# Recognition of a bacterial KTSC domain by an antibody Fv

The starting design was an antibody Fv set against a bacterial KTSC domain-containing protein. The structures and binding effects described here may be plausible, but all were computed and none was measured.

Target: MRRKPVNSASVRSIGWQDGTLEVEFVSGDVYQYFEVSEFTYAALVRSDSIGRFINTRIKPHHDFKEV

Starting design: VH: QVQLVQSGAEVKKPGSSVKVSCKASGGSIRIYSLSWVRQAPGQGLEWMGWIDIGIGETNYAQKFQGRVIITADESSNTAYMELNSLKSEDTAVYYCAKIRFGFDDDTDYVGVDGLDIWGQGTMVTVSS VL: DIVLTQTPLSLPVSLGDQASISCRSSQSLLNSNGYTLLHWYLQKPGQSPKLLIYKVSNRFSGVPDRFSGSGSGTDFTLKISRVEAEDLGVYFCSQSDDSFRFTFGAGTKLELK

Here is the predicted structure of the unmutated complex.
Amino acid sequence: MRRKPVNSASVRSIGWQDGTLEVEFVSGDVYQYFEVSEFTYAALVRSDSIGRFINTRIKPHHDFKEV
Amino acid sequence: QVQLVQSGAEVKKPGSSVKVSCKASGGSIRIYSLSWVRQAPGQGLEWMGWIDIGIGETNYAQKFQGRVIITADESSNTAYMELNSLKSEDTAVYYCAKIRFGFDDDTDYVGVDGLDIWGQGTMVTVSS
Amino acid sequence: DIVLTQTPLSLPVSLGDQASISCRSSQSLLNSNGYTLLHWYLQKPGQSPKLLIYKVSNRFSGVPDRFSGSGSGTDFTLKISRVEAEDLGVYFCSQSDDSFRFTFGAGTKLELK
Repeated sequence: MRRKPVNSASVRSIGWQDGTLEVEFVSGDVYQYFEVSEFTYAALVRSDSIGRFINTRIKPHHDFKEV
Repeated sequence: QVQLVQSGAEVKKPGSSVKVSCKASGGSIRIYSLSWVRQAPGQGLEWMGWIDIGIGETNYAQKFQGRVIITADESSNTAYMELNSLKSEDTAVYYCAKIRFGFDDDTDYVGVDGLDIWGQGTMVTVSS
Repeated sequence: DIVLTQTPLSLPVSLGDQASISCRSSQSLLNSNGYTLLHWYLQKPGQSPKLLIYKVSNRFSGVPDRFSGSGSGTDFTLKISRVEAEDLGVYFCSQSDDSFRFTFGAGTKLELK
């Protein structure tokens, strides 16, 4: 999945395709989160903290896998 | 590729209600924001409202506030638009359509790009 | 409430003509992110509307380069450099806002003379 770098202490890059959010963490780990709406992705991109949004709004509510 | 398939044409009496369905295929409705737009015969397009299932929100045009209810059922992958207290001027084709969100460089939300996928439309005729 | 005024409402053409359709908004369509959210749709006879141009000048996927959009502020134009039979139908301008609400112009019918 194509990702773009972001300004975050914990996240290196993010991307979205067909309901799958892909997150590269600064550790080098890459996770996919499933059934993420375009609306939710738009909110993530606009958030004042991408890392906090992922931890509070994505991780608790979406199935995921490490890739 | 997502497709939106709507329920068939309906004929209704004034004062009754109609519920039009919009079934998504090729993707989960949970990941889409859907708008409803109507078109009276020979007339232009009129936005009615939208739903996003992921955050559980709806938004209605002021003209339809109190008469329109937009819902979705994830298990059937289907959205619904119900219009109550029908009048003859509600005779129209009703469309569901997917909102396209715009991103700069794939990550920066910049604004909506419009409605990119439309259902085939549902003719609702209101006559006595 | 934003009002979009399209002119003309009917545009008779011959095939191969250049066509120009105007859309004027009652207020600026610039959103909080600095983008102008003015879109164009084509509705061919018996079909659903289809997105043609988004954010003033961006052609949607599969739209031929004979279609171009321009404008700024409150005045916008859709041009077709050489009208083909498949271009006949009703053209709508539309705006969207930061709450994903839409309004539409009344439409311009592009038809043969």

Residues are numbered sequentially along each chain, not by an antibody convention.

The Fv sat over the target helix running from E38 to R46. Heavy W50, D52, I55 and F101, together with light F100, surrounded target F39, while heavy F103 and Y109 lay farther along the helix. Heavy I31 made a backbone hydrogen bond to target E38. Salt bridges linked heavy R30 to target E35, heavy K98 to target E38, and the aspartates of CDR-H3 to target R2 and K4.

Each trial altered the parent sequence, meaning the best design up to that point, and was judged against it.

## CDR-H2 and target F39

Trial 1 introduced heavy I55F, and predicted binding went up. The isoleucine had touched only target F39. The phenylalanine kept that contact and also reached target T40, A43, F53 and R57, probably because its broad ring could cover a surface beyond the reach of the smaller side chain. This variant became the parent sequence.

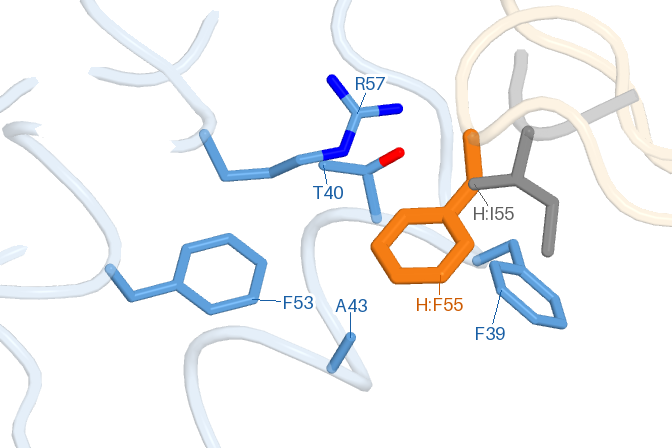
Heavy I55F is shown with the old side chain in gray, the new one in orange, and target F39, T40, A43, F53 and R57 in blue. Dashes in these pictures mark polar contacts in a single prediction; only those that persist from model to model count as bonds in the text.

In trial 2, the predicted effect of heavy E57K was that binding got neither stronger nor weaker. The glutamate had grazed target F39, whereas the lysine packed against it, and heavy D108 formed a salt bridge with target K4. These additions brought no evident advantage, and E57 stayed.

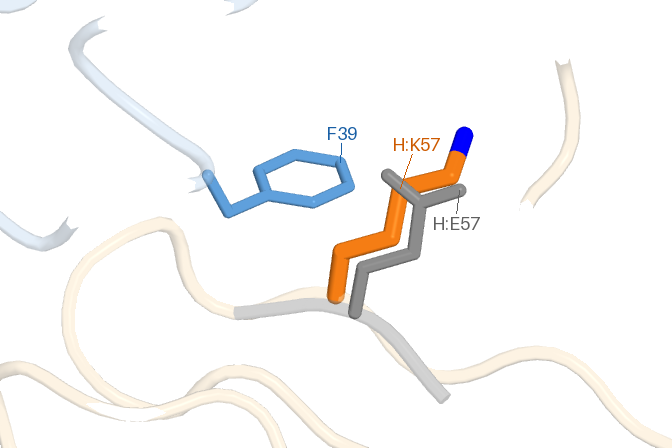
Heavy E57K is shown beside target F39.

## The third loops and their neighbours

Trial 3 combined heavy D108N, light Y35N and light F100Y, and this variant was predicted to be a stronger binder than the parent sequence. Light Y100 still packed on target F39, and its added hydroxyl allowed a hydrogen bond to target R46. Neutral heavy N108 settled against target V45, which the aspartate had only brushed. Light position 35 had no lasting target contact in either form.

Elsewhere, heavy F101 gained contact with target A42 and heavy F103 with target E38, while the salt bridges from heavy K98 and D106 disappeared. Better coverage of the helix may have outweighed those losses, but no single mutation could be credited. All three were carried forward.

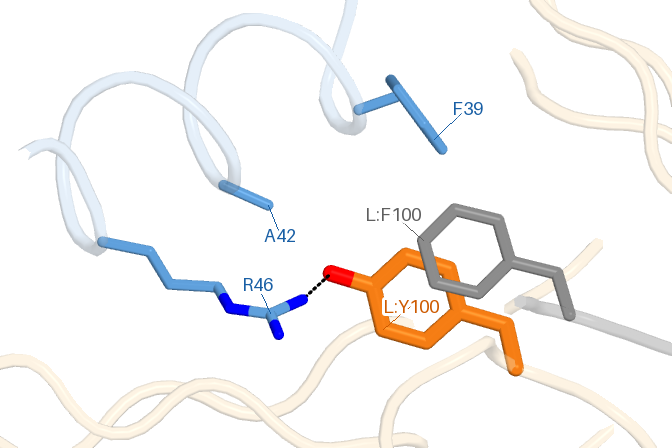
Light F100Y is shown with target F39, A42 and R46.

Trial 4 tested heavy D104E, which left predicted affinity essentially unaltered. Both residues hydrogen-bonded to target K4 through the backbone, an interaction that need not depend on side-chain length. A few contacts with target R2 and R46 appeared elsewhere without changing the outcome, and D104 was retained.

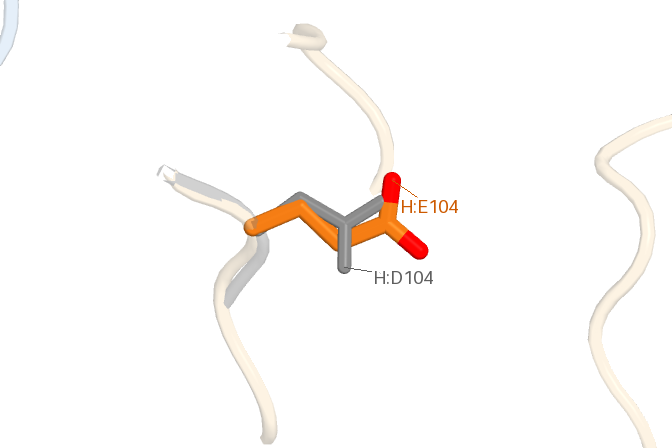
Heavy D104E is shown with no target residue near enough to be drawn.

Trial 5 returned to heavy E57K in the newer parent sequence, and modelled binding was again about unchanged. This time glutamate and lysine both packed on target F39. That contact probably relied on the methylene groups they share, with the terminal charge mattering little. The mutation was not kept.

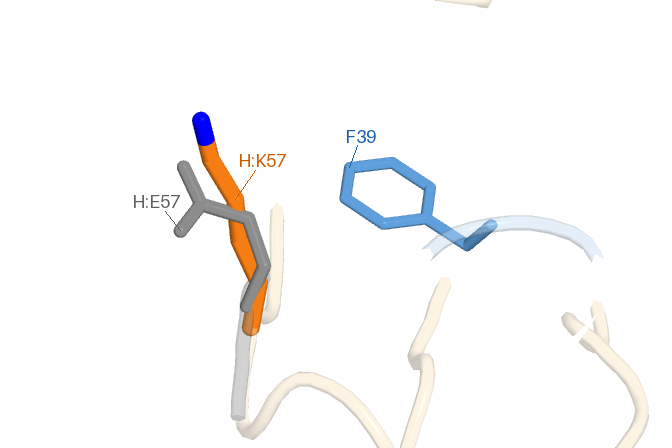
Heavy E57K is shown against target F39.

With heavy N108A in trial 6, predicted binding went down. Alanine no longer reached target V45, and the backbone hydrogen bonds from heavy D104 and T107 to target K4 were lost, as was the packing of heavy F103 on target E38. New contacts elsewhere did not compensate. The asparagine may have helped position the loop as well as touching the helix, and it remained in place.

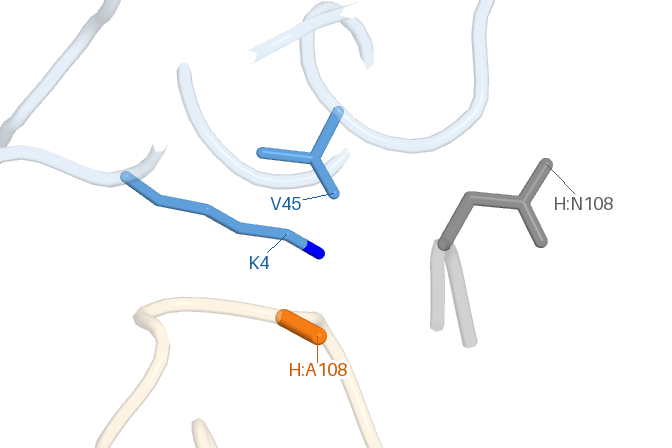
Heavy N108A is shown near target K4 and V45, with the old binder laid onto the new pose.

## The heavy-chain loops around the helix

The effect of heavy D52E, in trial 7, was that predicted binding got weaker. Either residue hydrogen-bonded to target S37 and packed on target F39, so the contacts did not explain the difference. One possibility is that the extra methylene was awkward to accommodate in the same space. D52 was kept.

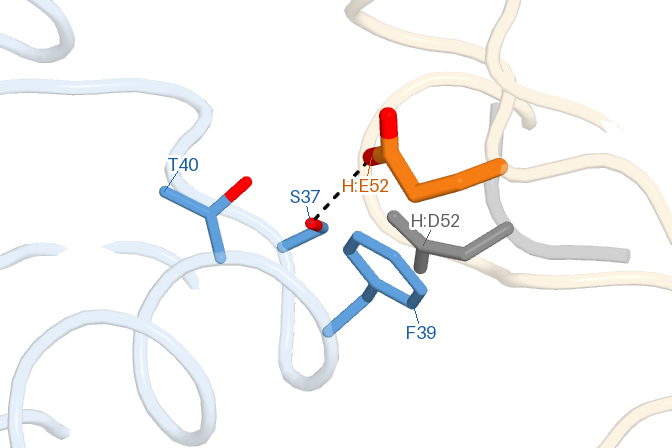
Heavy D52E is shown with target S37, F39 and T40.

Trial 8 joined heavy E57H, F103L and V110D in a variant predicted to bind far more weakly than the parent sequence. Heavy H57 still packed on target F39. Heavy F103 had covered target E38, Y41, A42 and V45, but leucine kept only Y41 of these and touched target W16 instead. Heavy V110 had rested on target A42, V45 and R46, whereas aspartate made no steady contact.

A smaller side chain and a new charge plausibly both suited this largely nonpolar stretch poorly, although their effects could not be separated. The variant was discarded.

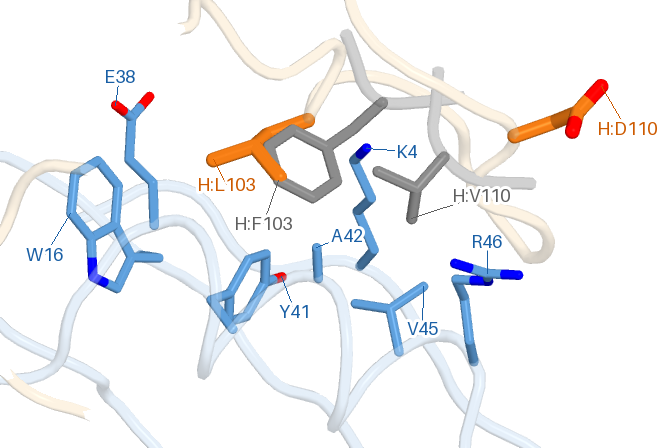
Heavy F103L and V110D are shown with target residues including W16, Y41, A42, V45 and R46.

In trial 9, heavy R30D compromised the predicted affinity. The arginine had lain against target E35, and its replacement put one negative charge close to another. Exchanging attraction for repulsion was the likely cause, and R30 stayed.

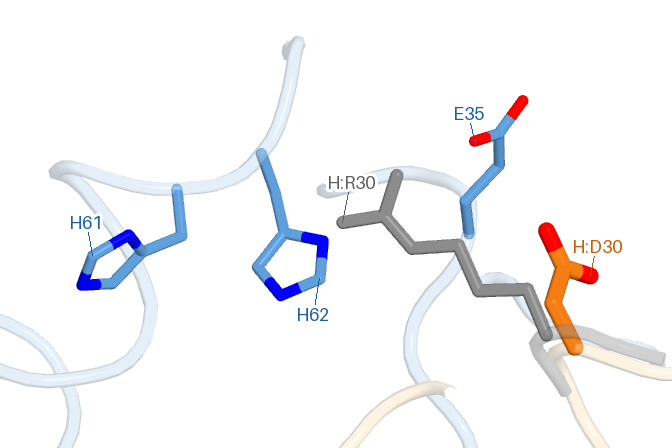
Heavy R30D is shown with target E35, H61 and H62.

Trial 10 brought together heavy G54I, F55P and K98V, and modelled binding was severely impaired. The variant could not be placed reliably on the target, so its contacts were unknown. In the parent sequence, heavy G54 skimmed target S37 and T40, heavy K98 skimmed target E38, and heavy F55 filled the patch beside target F39. Removing that ring, or constraining the loop with isoleucine and proline, could have been responsible, but no mutation was isolated. None was adopted.

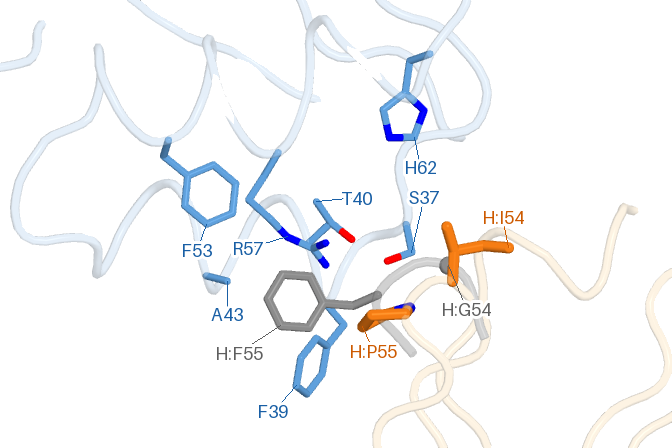
Heavy F55P and G54I are shown with the variant laid onto the earlier pose, near target S37, F39, T40, A43, F53 and R57.

With heavy S33T in trial 11, predicted binding rose. Serine and threonine each made only marginal contact with target F39, so no new interaction accounted for the gain. The added methyl group may have filled a small space or steadied the loop. This variant became the parent sequence.

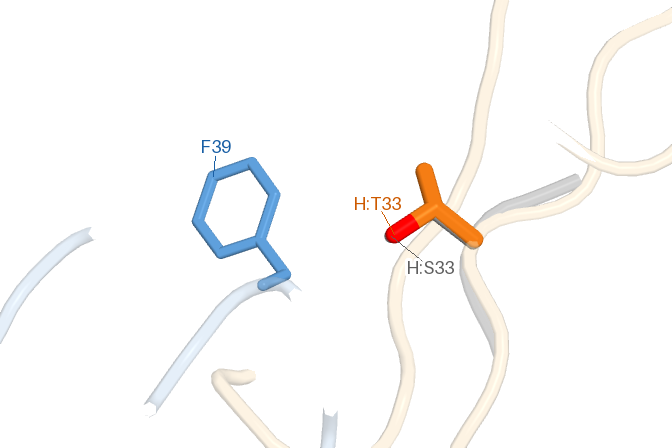
Heavy S33T is shown beside target F39.

Trial 12 combined heavy T33S, F103Y and T107P, and predicted binding got much weaker. Tyrosine at heavy 103 hydrogen-bonded to target E38 and kept target Y41, but gave up target A42 and V45. Proline, which has no backbone amide hydrogen, lost the bond that heavy T107 had made to target K4. Heavy N108 also left target V45.

The return to S33 undid the preceding gain and probably contributed, though the loss could not be divided among the mutations. The parent sequence stood.

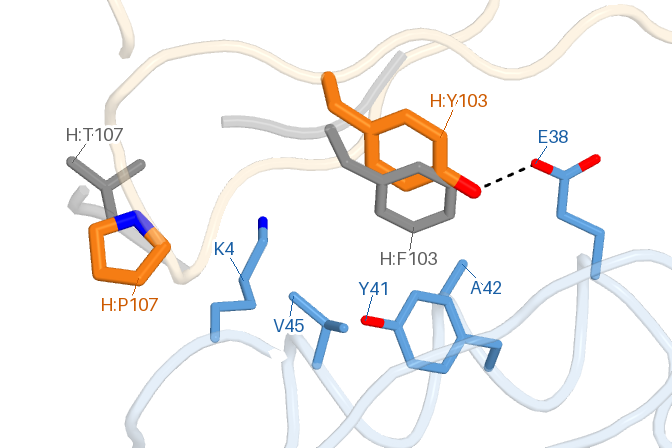
Heavy F103Y and T107P are shown with target K4, E38, Y41, A42 and V45.

## Acidic loop positions and CDR-H1

The light D98E variant of trial 13 was expected to be about as good a binder as the parent sequence. A backbone hydrogen bond to target R46 gave way to a glancing contact, which suggested that this bond contributed little. D98 was retained.

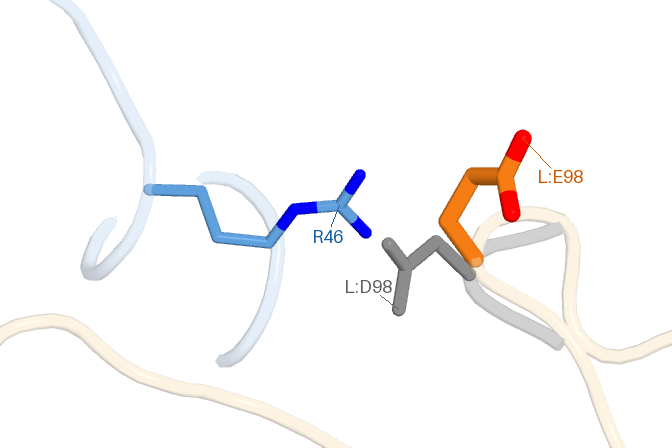
Light D98E is shown beside target R46.

In trial 14, heavy D106S left predicted affinity about the same. Neither side chain held a steady contact with the target, so there was apparently little to lose by removing the charge. The mutation was not carried forward.

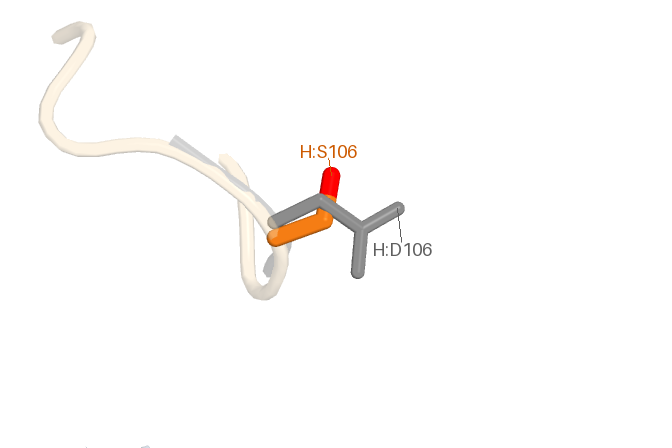
Heavy D106S is shown with no target residue close enough to appear.

Trial 15 repeated heavy D52E, now alongside heavy T33, and modelled binding was greatly impaired. The local contacts with target S37 and F39 again survived. Heavy I31 gained contact with target S37, but heavy F103 and N108 both lost target V45. The longer side chain may have shifted the Fv on the helix, although no such losses had accompanied trial 7. D52 stayed.

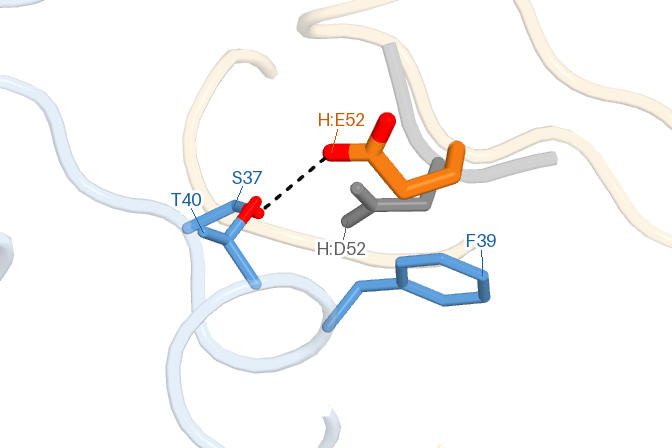
Heavy D52E is shown among target S37, F39 and T40.

With heavy S28G, I31F and F101I in trial 16, predicted binding fell sharply. Heavy position 28 had no steady target contact before or after. Phenylalanine at heavy 31 exchanged contact with target D18 for V36 and lost the backbone hydrogen bond to target E38. Isoleucine at heavy 101 no longer reached target A42, and heavy F103 slipped off target V45. Extra bulk at one site and less at another may have disturbed the fit, but their shares were unresolved. The variant was set aside.

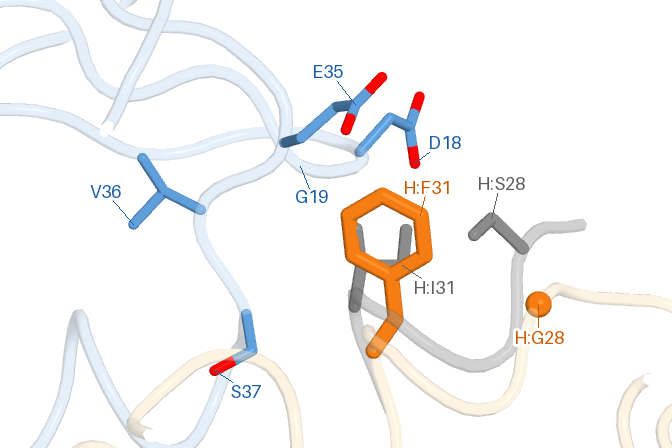
Heavy I31F and S28G are shown with target D18, G19, E35, V36 and S37.

## The complete interface

The best design came from trial 11 and carried heavy S33T, I55F and D108N with light Y35N and F100Y. It was predicted to bind far better than the starting design, through a confidently modelled interface.

Final design: VH: QVQLVQSGAEVKKPGSSVKVSCKASGGSIRIYTLSWVRQAPGQGLEWMGWIDIGFGETNYAQKFQGRVIITADESSNTAYMELNSLKSEDTAVYYCAKIRFGFDDDTNYVGVDGLDIWGQGTMVTVSS VL: DIVLTQTPLSLPVSLGDQASISCRSSQSLLNSNGNTLLHWYLQKPGQSPKLLIYKVSNRFSGVPDRFSGSGSGTDFTLKISRVEAEDLGVYFCSQSDDSYRFTFGAGTKLELK

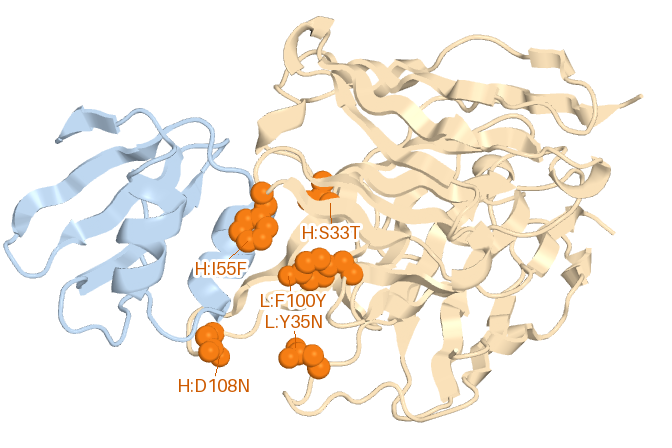
The final complex is shown with the target in pale blue, the binder in pale orange, and the side chains that differ from the start as orange spheres.

## What the target asks of a binder

The predictions favored broad, largely aromatic coverage of the target helix. Heavy W50, F55 and F101 and light Y100 enclosed target F39, with F55 extending toward target F53 and R57. Heavy F103, N108 and V110 covered the stretch around target A42 and V45. Support was direct for phenylalanine over isoleucine at heavy 55 and asparagine over alanine at heavy 108. The case for heavy I31, F101, F103 and V110 and for light Y100 rested on combined mutations.

Around this core, the predictions favored arginine at heavy 30 opposite target E35, a short aspartate at heavy 52 beside target S37, and threonine over serine at heavy 33. The best design also held backbone hydrogen bonds to target E38 and K4 and a tyrosine hydrogen bond to target R46. Heavy 57, 104 and 106 and light 98 tolerated the single substitutions tried.

The predictions argued against an acid facing target E35, a longer acid at heavy 52 and alanine at heavy 108. Less certainly, they argued against prolines at heavy 55 and 107, a charge at heavy 110, and other changes that uncovered target A42 and V45.